Mutating a minibinder against a DUF6504 protein

The target is a bacterial DUF6504 domain-containing protein: MYQDMDEPVEVVALFEKHKMKPVRFRWNGRIYKISEVTGDWLTDIGNYKIHHYAVVDSSSNFFQLTYDERQTIWIISKIWVE

The starting design is a 71-residue minibinder: QSPRLTITEEEEKELEAAFQEAVKRGESPLKALIRLLGEIPGATAEEVDDNTVKAVNKKGEEANLPVAAFQ

In silico complex, binder last:
Amino acid sequence: MYQDMDEPVEVVALFEKHKMKPVRFRWNGRIYKISEVTGDWLTDIGNYKIHHYAVVDSSSNFFQLTYDERQTIWIISKIWVE
Amino acid sequence: QSPRLTITEEEEKELEAAFQEAVKRGESPLKALIRLLGEIPGATAEEVDDNTVKAVNKKGEEANLPVAAFQ
């Protein structure tokens, strides 16, 4: 099942060809390596954007990560729970 | 190459509300998302897999949108 969350998370991001993508994150004391970004989109708040990333790790676990340009923080916003 | 799909905060809230109402009435989440995105003028939406919809707006901006983002 999917579970909504709103927790800060520490993320390593890669900037390549003027695009940012997350490549790994640390959450609840564990390191998750992102094997694929399966979707990304933006929400326009007017003065800044919220970046959304749908990602899977090497074990095919799903996470939704969000980057807030204004606060300069990453949030884990959704997970799949068995 | 393709610019990333951008939606306004208001559009996002309207889409989320409509999605929740559709699912509440018994529409499958995947079908609801495809239908609602396709109702946006100039937009197209198509299934990528059981969990993901590809959307393109009238400006040619695109994204793969997980159904989970709206559940």
């Amino acid at each position: 099942m999917y579970q909504d969350m709103d927790e800060p998370v520490e993320v390593v991001a890669l900037f390549e060809k003027h695009k940012m993508k997350p490549v790994r994150f640390r959450w609840n004391g564990r390191i998750y390596k992102i094997s694929e970004v399966t979707g990304d989109w933006l929400t326009d708040i007017g003065n800044y954007k919220i970046h959304h990333y749908a990602v899977v790790d090497s074990s095919s676990n799903f996470f939704q990560l969000t980057y807030d340009e204004r606060q300069t923080i990453w949030i884990i916003s959704k997970i799949w729970v068995e | 190459q393709s610019p990333r799909l951008t939606i306004t905060e208001e559009e996002e809230k309207e889409l989320e509300a409509a999605f929740q109402e559709a699912v509440k009435r018994g529409e499958s989440p995947l079908k609801a998302l495809i239908r609602l995105l396709g109702e946006i003028p100039g937009a197209t939406a198509e299934e990528v897999d059981d969990n993901t919809v590809k959307a393109v707006n009238k400006k040619g901006e695109e994204a793969n949108l997980p159904v989970a983002a709206f559940q």

The site lies mostly on the target's β-strands. Binder residues L5, I7 and E9 run alongside target L42 and D44, joined to them by backbone hydrogen bonds. At either end of this stretch, binder R4 forms a salt bridge with target D40, and binder E12 hydrogen-bonds to target T43. Nearby, binder L65, P66, A68 and A69 cover a largely aromatic patch made of target Y2, W41, A54 and F62.

All structures and binding effects here are computed, not measured. Each mutant is made from, and compared with, the working design, meaning the best one so far.

1. T6Y and T8N together have a strongly negative predicted effect. In the binder's first strand, T6 rests against target L42 and D44, while T8 only grazes T43 and D44. The mutant cannot be placed reliably on the target. Threonine suits β-strands, so losing it may unsettle the backbone pairing, though either mutation could be responsible.

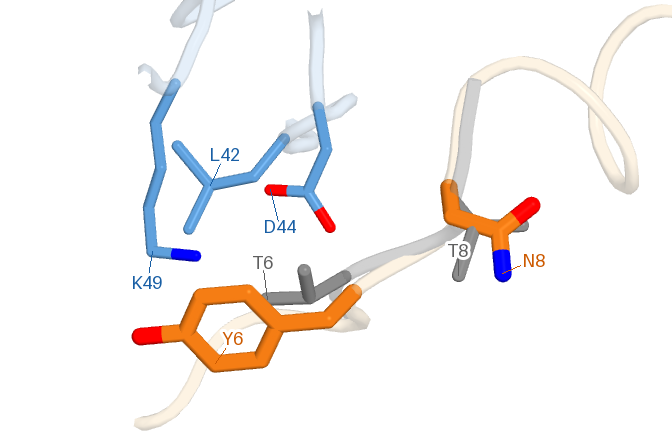
T6Y and T8N near target L42, D44 and K49, with old side chains in gray, new ones in orange and target residues in blue. The close-ups each come from a single predicted structure, whose polar contacts are dashed; the description keeps to bonds found in a majority of the models.

2. For L5V with E9D, the predicted effect is sharply negative. Binder L5 and E9 hydrogen-bond through their backbones to target L42 and D44, respectively, and E9 also leans on I45. The new residues could in principle keep those bonds, yet no dependable binding arrangement emerges. Their different backbone preferences may be the cause.

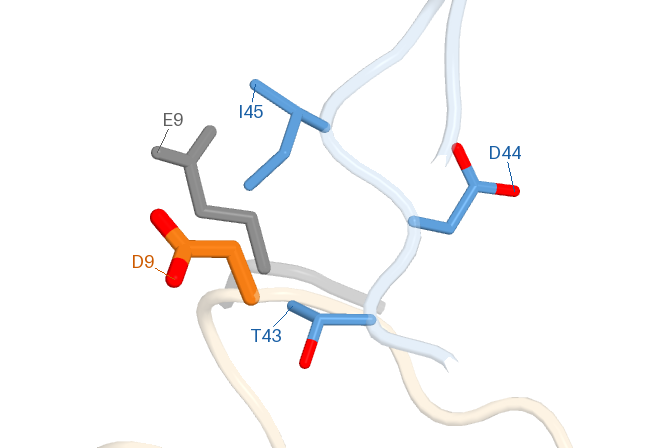
E9D beside target T43, D44 and I45.

3. E12D, in the first helix, has a large negative predicted effect. The glutamate lies against target T43 and hydrogen-bonds to it, whereas the mutant's position on the target is uncertain. Aspartate keeps the charge but is one carbon shorter, which suggests that reach matters here. It is also less suited to a helix.

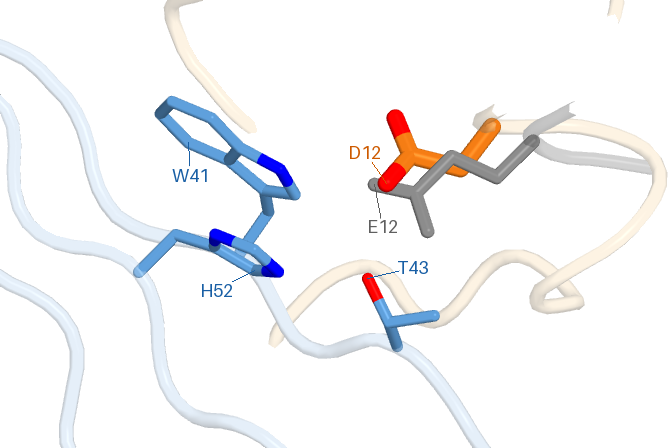
E12D with target W41, T43 and H52.

4. L36V and A68R have a positive predicted effect, and both enter the working design. Position 36, in the second helix, has no lasting target contact before or after. In the binder's tail, A68 touches target Y2 and F62. Arginine keeps F62, trades Y2 for W80, and adds a backbone hydrogen bond to W80 and a salt bridge with E82. Its long side chain suits aromatic surfaces and probably explains the gain, although L36V may contribute.

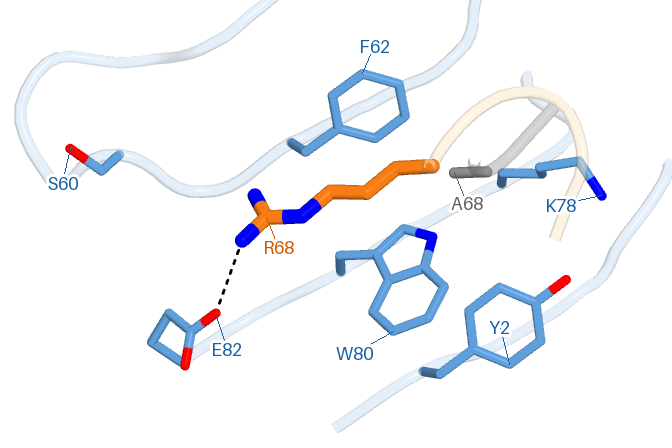
A68R among target Y2, F62, W80 and E82.

5. With A69F, the predicted effect is strongly negative. The alanine's methyl group sits against target W41, and with phenylalanine there is no trustworthy model of the complex. An aromatic ring can be a good partner for tryptophan, but this spot may have room only for something small.

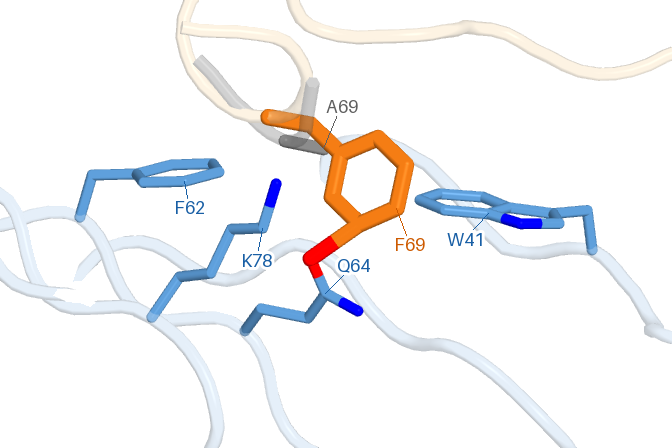
A69F near target W41, F62, Q64 and K78.

6. P66L produces a large negative predicted effect. This proline, in the binder's fourth strand, nestles against target T38, W41, A54 and F62. Leucine is also nonpolar, yet the mutant finds no clear seat on the target. The patch may need proline's compact ring, or the binder may depend on its restricted backbone.

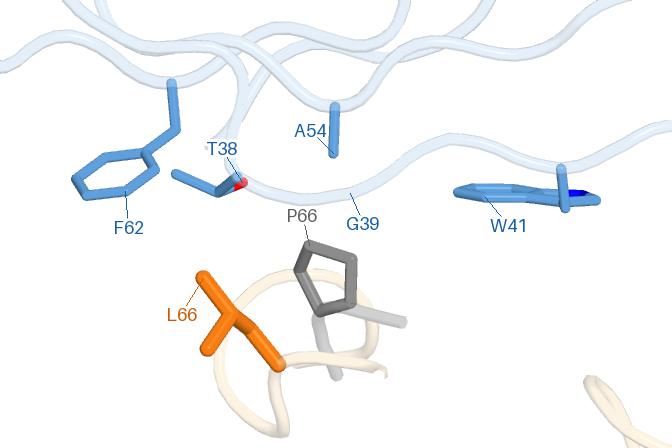
P66L with target T38, W41, A54 and F62.

7. The predicted effect of L5H plus A63R is heavily negative. Binder L5 pairs its backbone with target L42, and A63 just brushes target D40 and W41. The mutant's placement is too uncertain to give new contacts. A more polar residue at 5 or a bulkier one at 63 could disturb the fit, but the two cannot be separated.

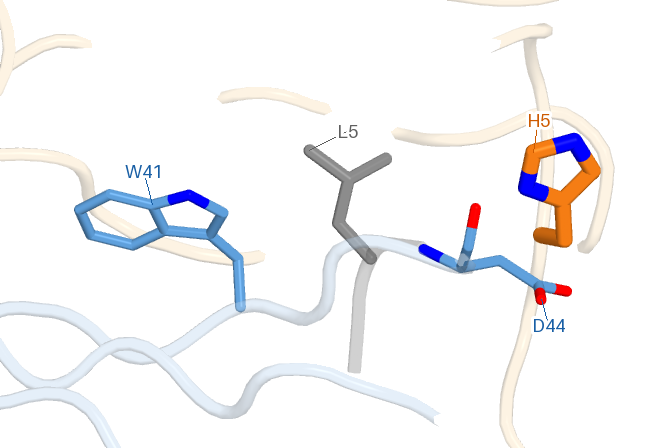
L5H near target W41 and D44, with the mutant laid onto the earlier design's pose.

8. R4Y is strongly negative in its predicted effect. From the binder's opening loop, R4 lies against target D40 and L42, makes a salt bridge with D40, and hydrogen-bonds to H51 and Y53. The mutant yields no reliable complex. Tyrosine lacks arginine's positive charge and flexible reach, so it probably cannot sustain this network.

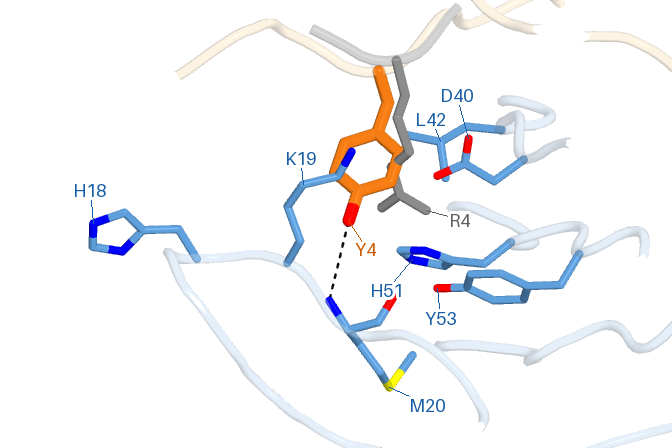
R4Y among target D40, L42, H51 and Y53.

9. A69E brings a sharply negative predicted effect. It puts a charged side chain where alanine meets target W41, and the binder's position becomes uncertain. Burying a charge is costly, but uncharged phenylalanine also fares badly here, so limited space is the simpler explanation for both.

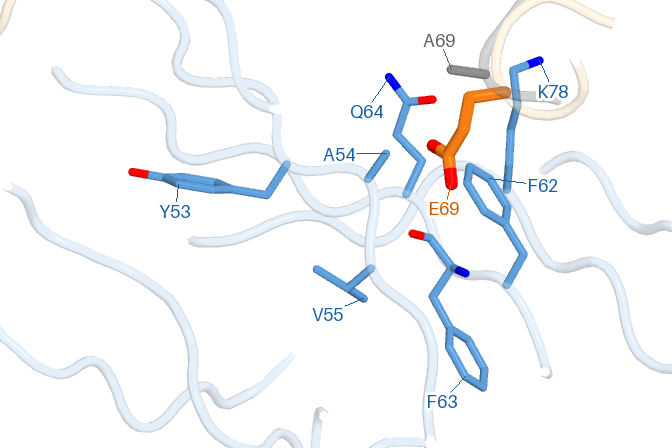
A69E laid onto the earlier design's pose, near target A54, F62, Q64 and K78.

10. For E9L with P41V, the predicted effect is positive, and the pair is carried forward. At the start of the binder's first helix, leucine keeps the backbone bond to target D44 and the contact with I45, and now also presses against T43. A nonpolar side chain plausibly suits isoleucine and threonine's methyl group better than a charge next to D44 does. Binder position 41 has no steady target contact either way, but an indirect contribution remains possible.

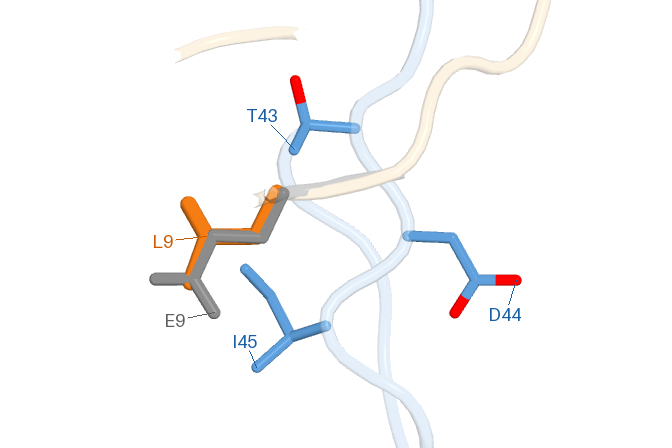
E9L beside target T43, D44 and I45.

11. Combining L9A and P66E gives a large negative predicted effect. Alanine removes most of the side chain that meets target T43 and I45, while glutamate brings charge to where proline touches T38, A54 and F62. No convincing complex results. Both mutations probably give up useful nonpolar contact, though their shares of the loss are unknown.

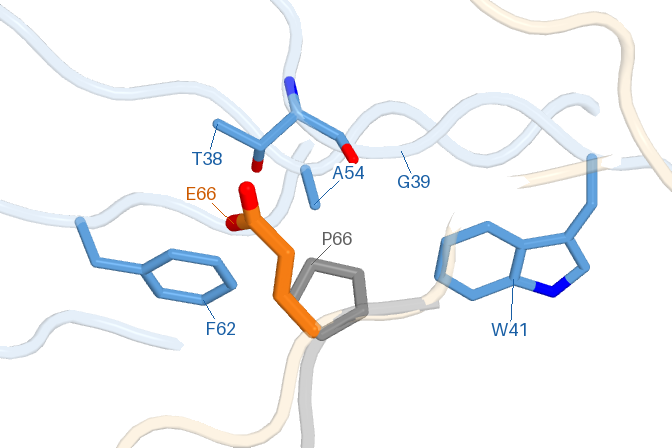
P66E laid onto the earlier design's pose, near target T38, W41, A54 and F62.

12. E11D and N64K have a negative predicted effect. Binder position 11 makes no lasting target contact in either form, and K64, like N64, only skims target T38 through W41. Elsewhere, binder T6 gains contact with target D44, and P66 loses contact with T38. These small shifts do not clearly explain the result.

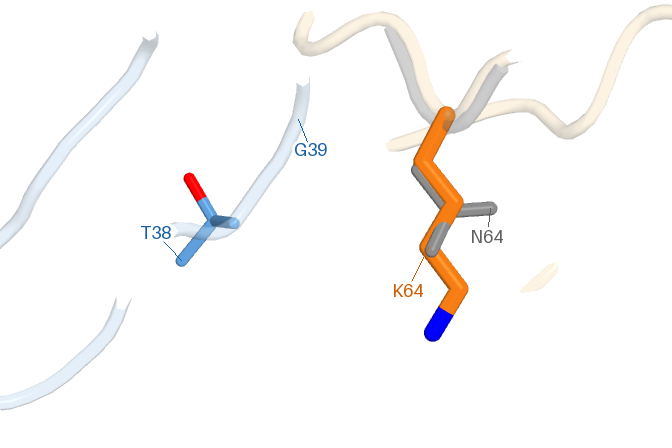
N64K beside target T38 and G39.

13. D49G has a positive predicted effect and joins the working design. Neither aspartate nor glycine at this position, in the binder's second strand, holds a contact with the target, so the interface offers no explanation. Glycine might relieve backbone strain within the binder, but that is only a guess.

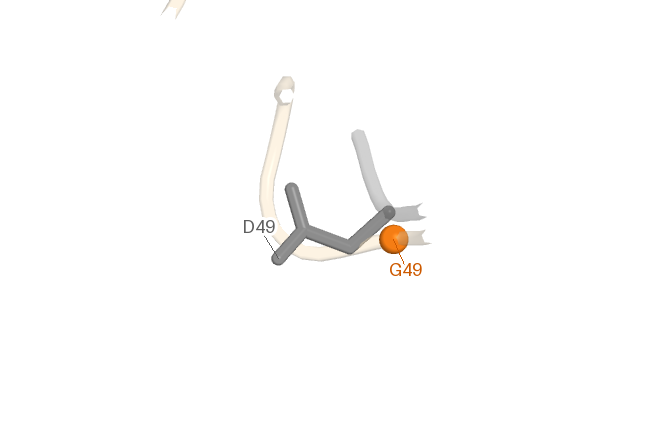
D49G, with no target residue close enough to be drawn.

14. The predicted effect of R68H is negative. In the working design, arginine lies against target F62 and W80. Histidine keeps F62 but loses W80, instead touching and hydrogen-bonding to Y2. Binder E16 also gains a salt bridge with target K78. Since the original alanine likewise meets Y2 and F62, reaching W80 may be what sets arginine apart.

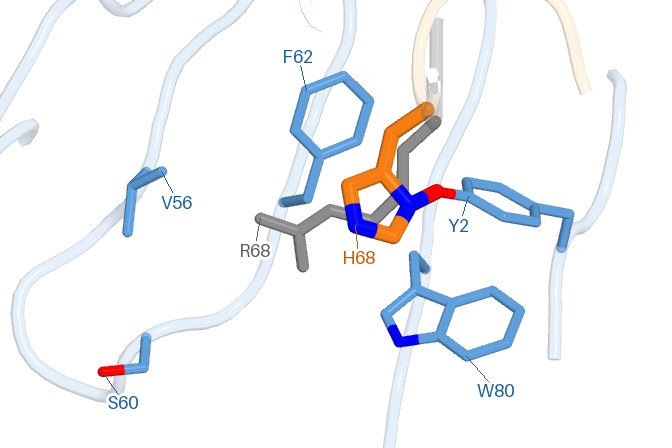
R68H among target Y2, F62 and W80.

15. R4Y, now made in the updated working design, again has a strongly negative predicted effect. This time the new contacts can be read: tyrosine stays against target D40 and L42 and reaches K19, but the salt bridge with D40 and the hydrogen bond to H51 disappear. Packing alone seems unable to replace arginine's polar interactions.

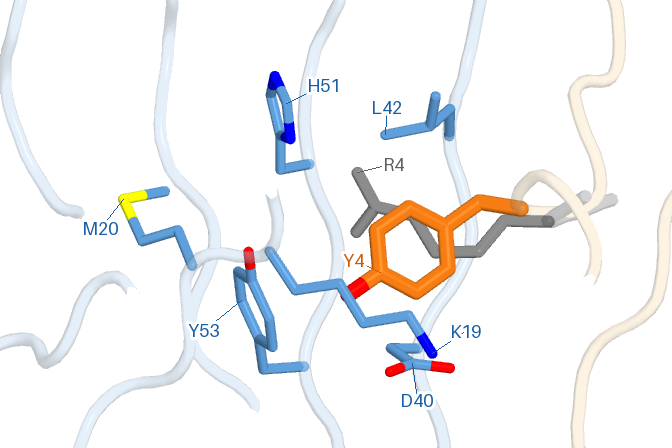
R4Y with target K19, D40, L42 and H51.

16. With T8D and E12V, the predicted effect is heavily negative. Binder position 8 remains in only glancing contact with target T43 and D44. Valine at 12 still touches T43 but cannot make glutamate's hydrogen bonds to T43 and H52. Alongside E12D, this suggests a need for a long polar side chain, although an aspartate at 8, near target D44, could also hurt.

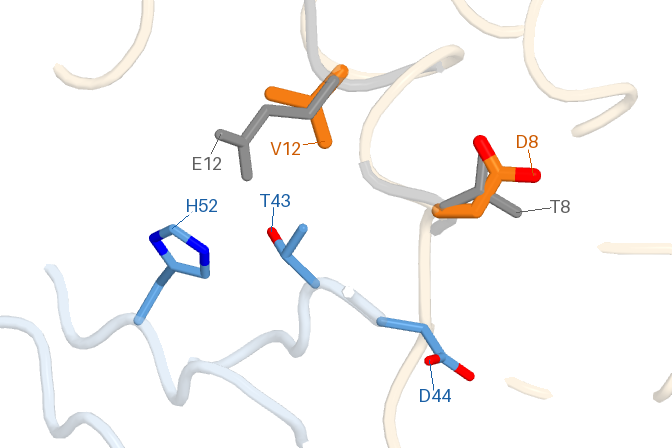
E12V and T8D near target T43, D44 and H52.

17. P66V paired with A69E has a large negative predicted effect. Binder P66 sits on target T38, A54 and F62, and A69 on W41, whereas the mutant cannot be positioned with any certainty. A69E is already damaging alone in an earlier working design, so this says little about valine at 66.

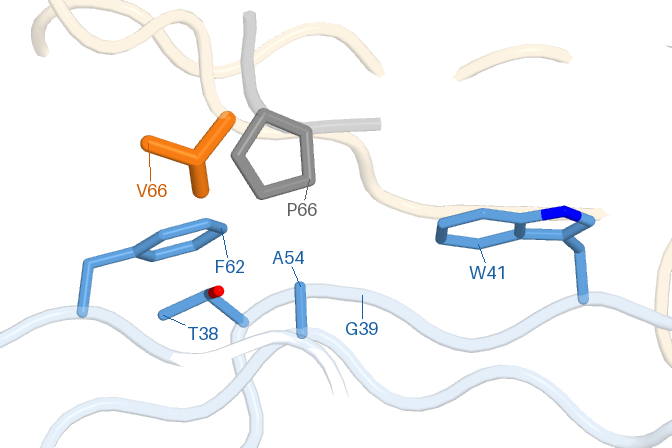
P66V near target T38, W41, A54 and F62.

The best design overall is mutant 13, which carries E9L, L36V, P41V, D49G and A68R. Their combined predicted effect relative to the start is strongly positive, and the interface is modelled with confidence.

Its sequence is: QSPRLTITLEEEKELEAAFQEAVKRGESPLKALIRVLGEIVGATAEEVGDNTVKAVNKKGEEANLPVRAFQ

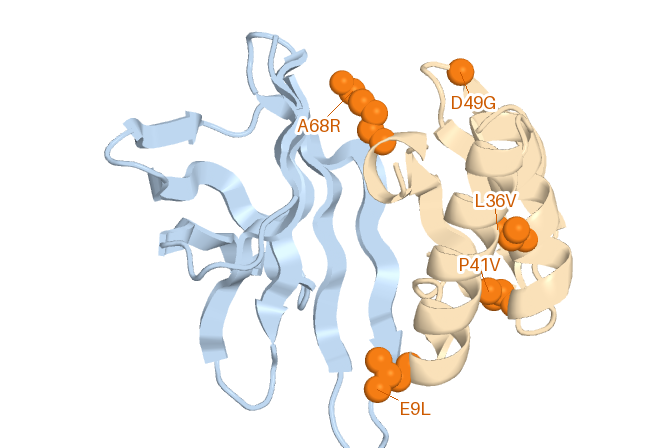
The whole final complex, with the target in pale blue, the binder in pale orange and side chains that differ from the start as orange spheres.

The predictions favor a binder that pairs its backbone with target L42 and D44 through positions 5, 7 and 9, with a long polar side chain at each end. Arginine at 4 engages target D40 and H51, and glutamate at 12 reaches target T43 and H52. Between them, leucine at 9 appears to suit target T43 and I45, though its benefit is seen only together with P41V.

On the aromatic patch, the predictions favor a compact proline at 66 against target T38, A54 and F62, a small alanine at 69 against W41, and a long arginine at 68 spanning F62 and W80. Binder L65 and F70 also cover target W41, and Q71 meets target Y2, K78 and W80, but these positions are untested. The changes to avoid are removing the charge at 4, shortening the side chain at 12 or 68, replacing the proline at 66, and adding bulk or charge at 69.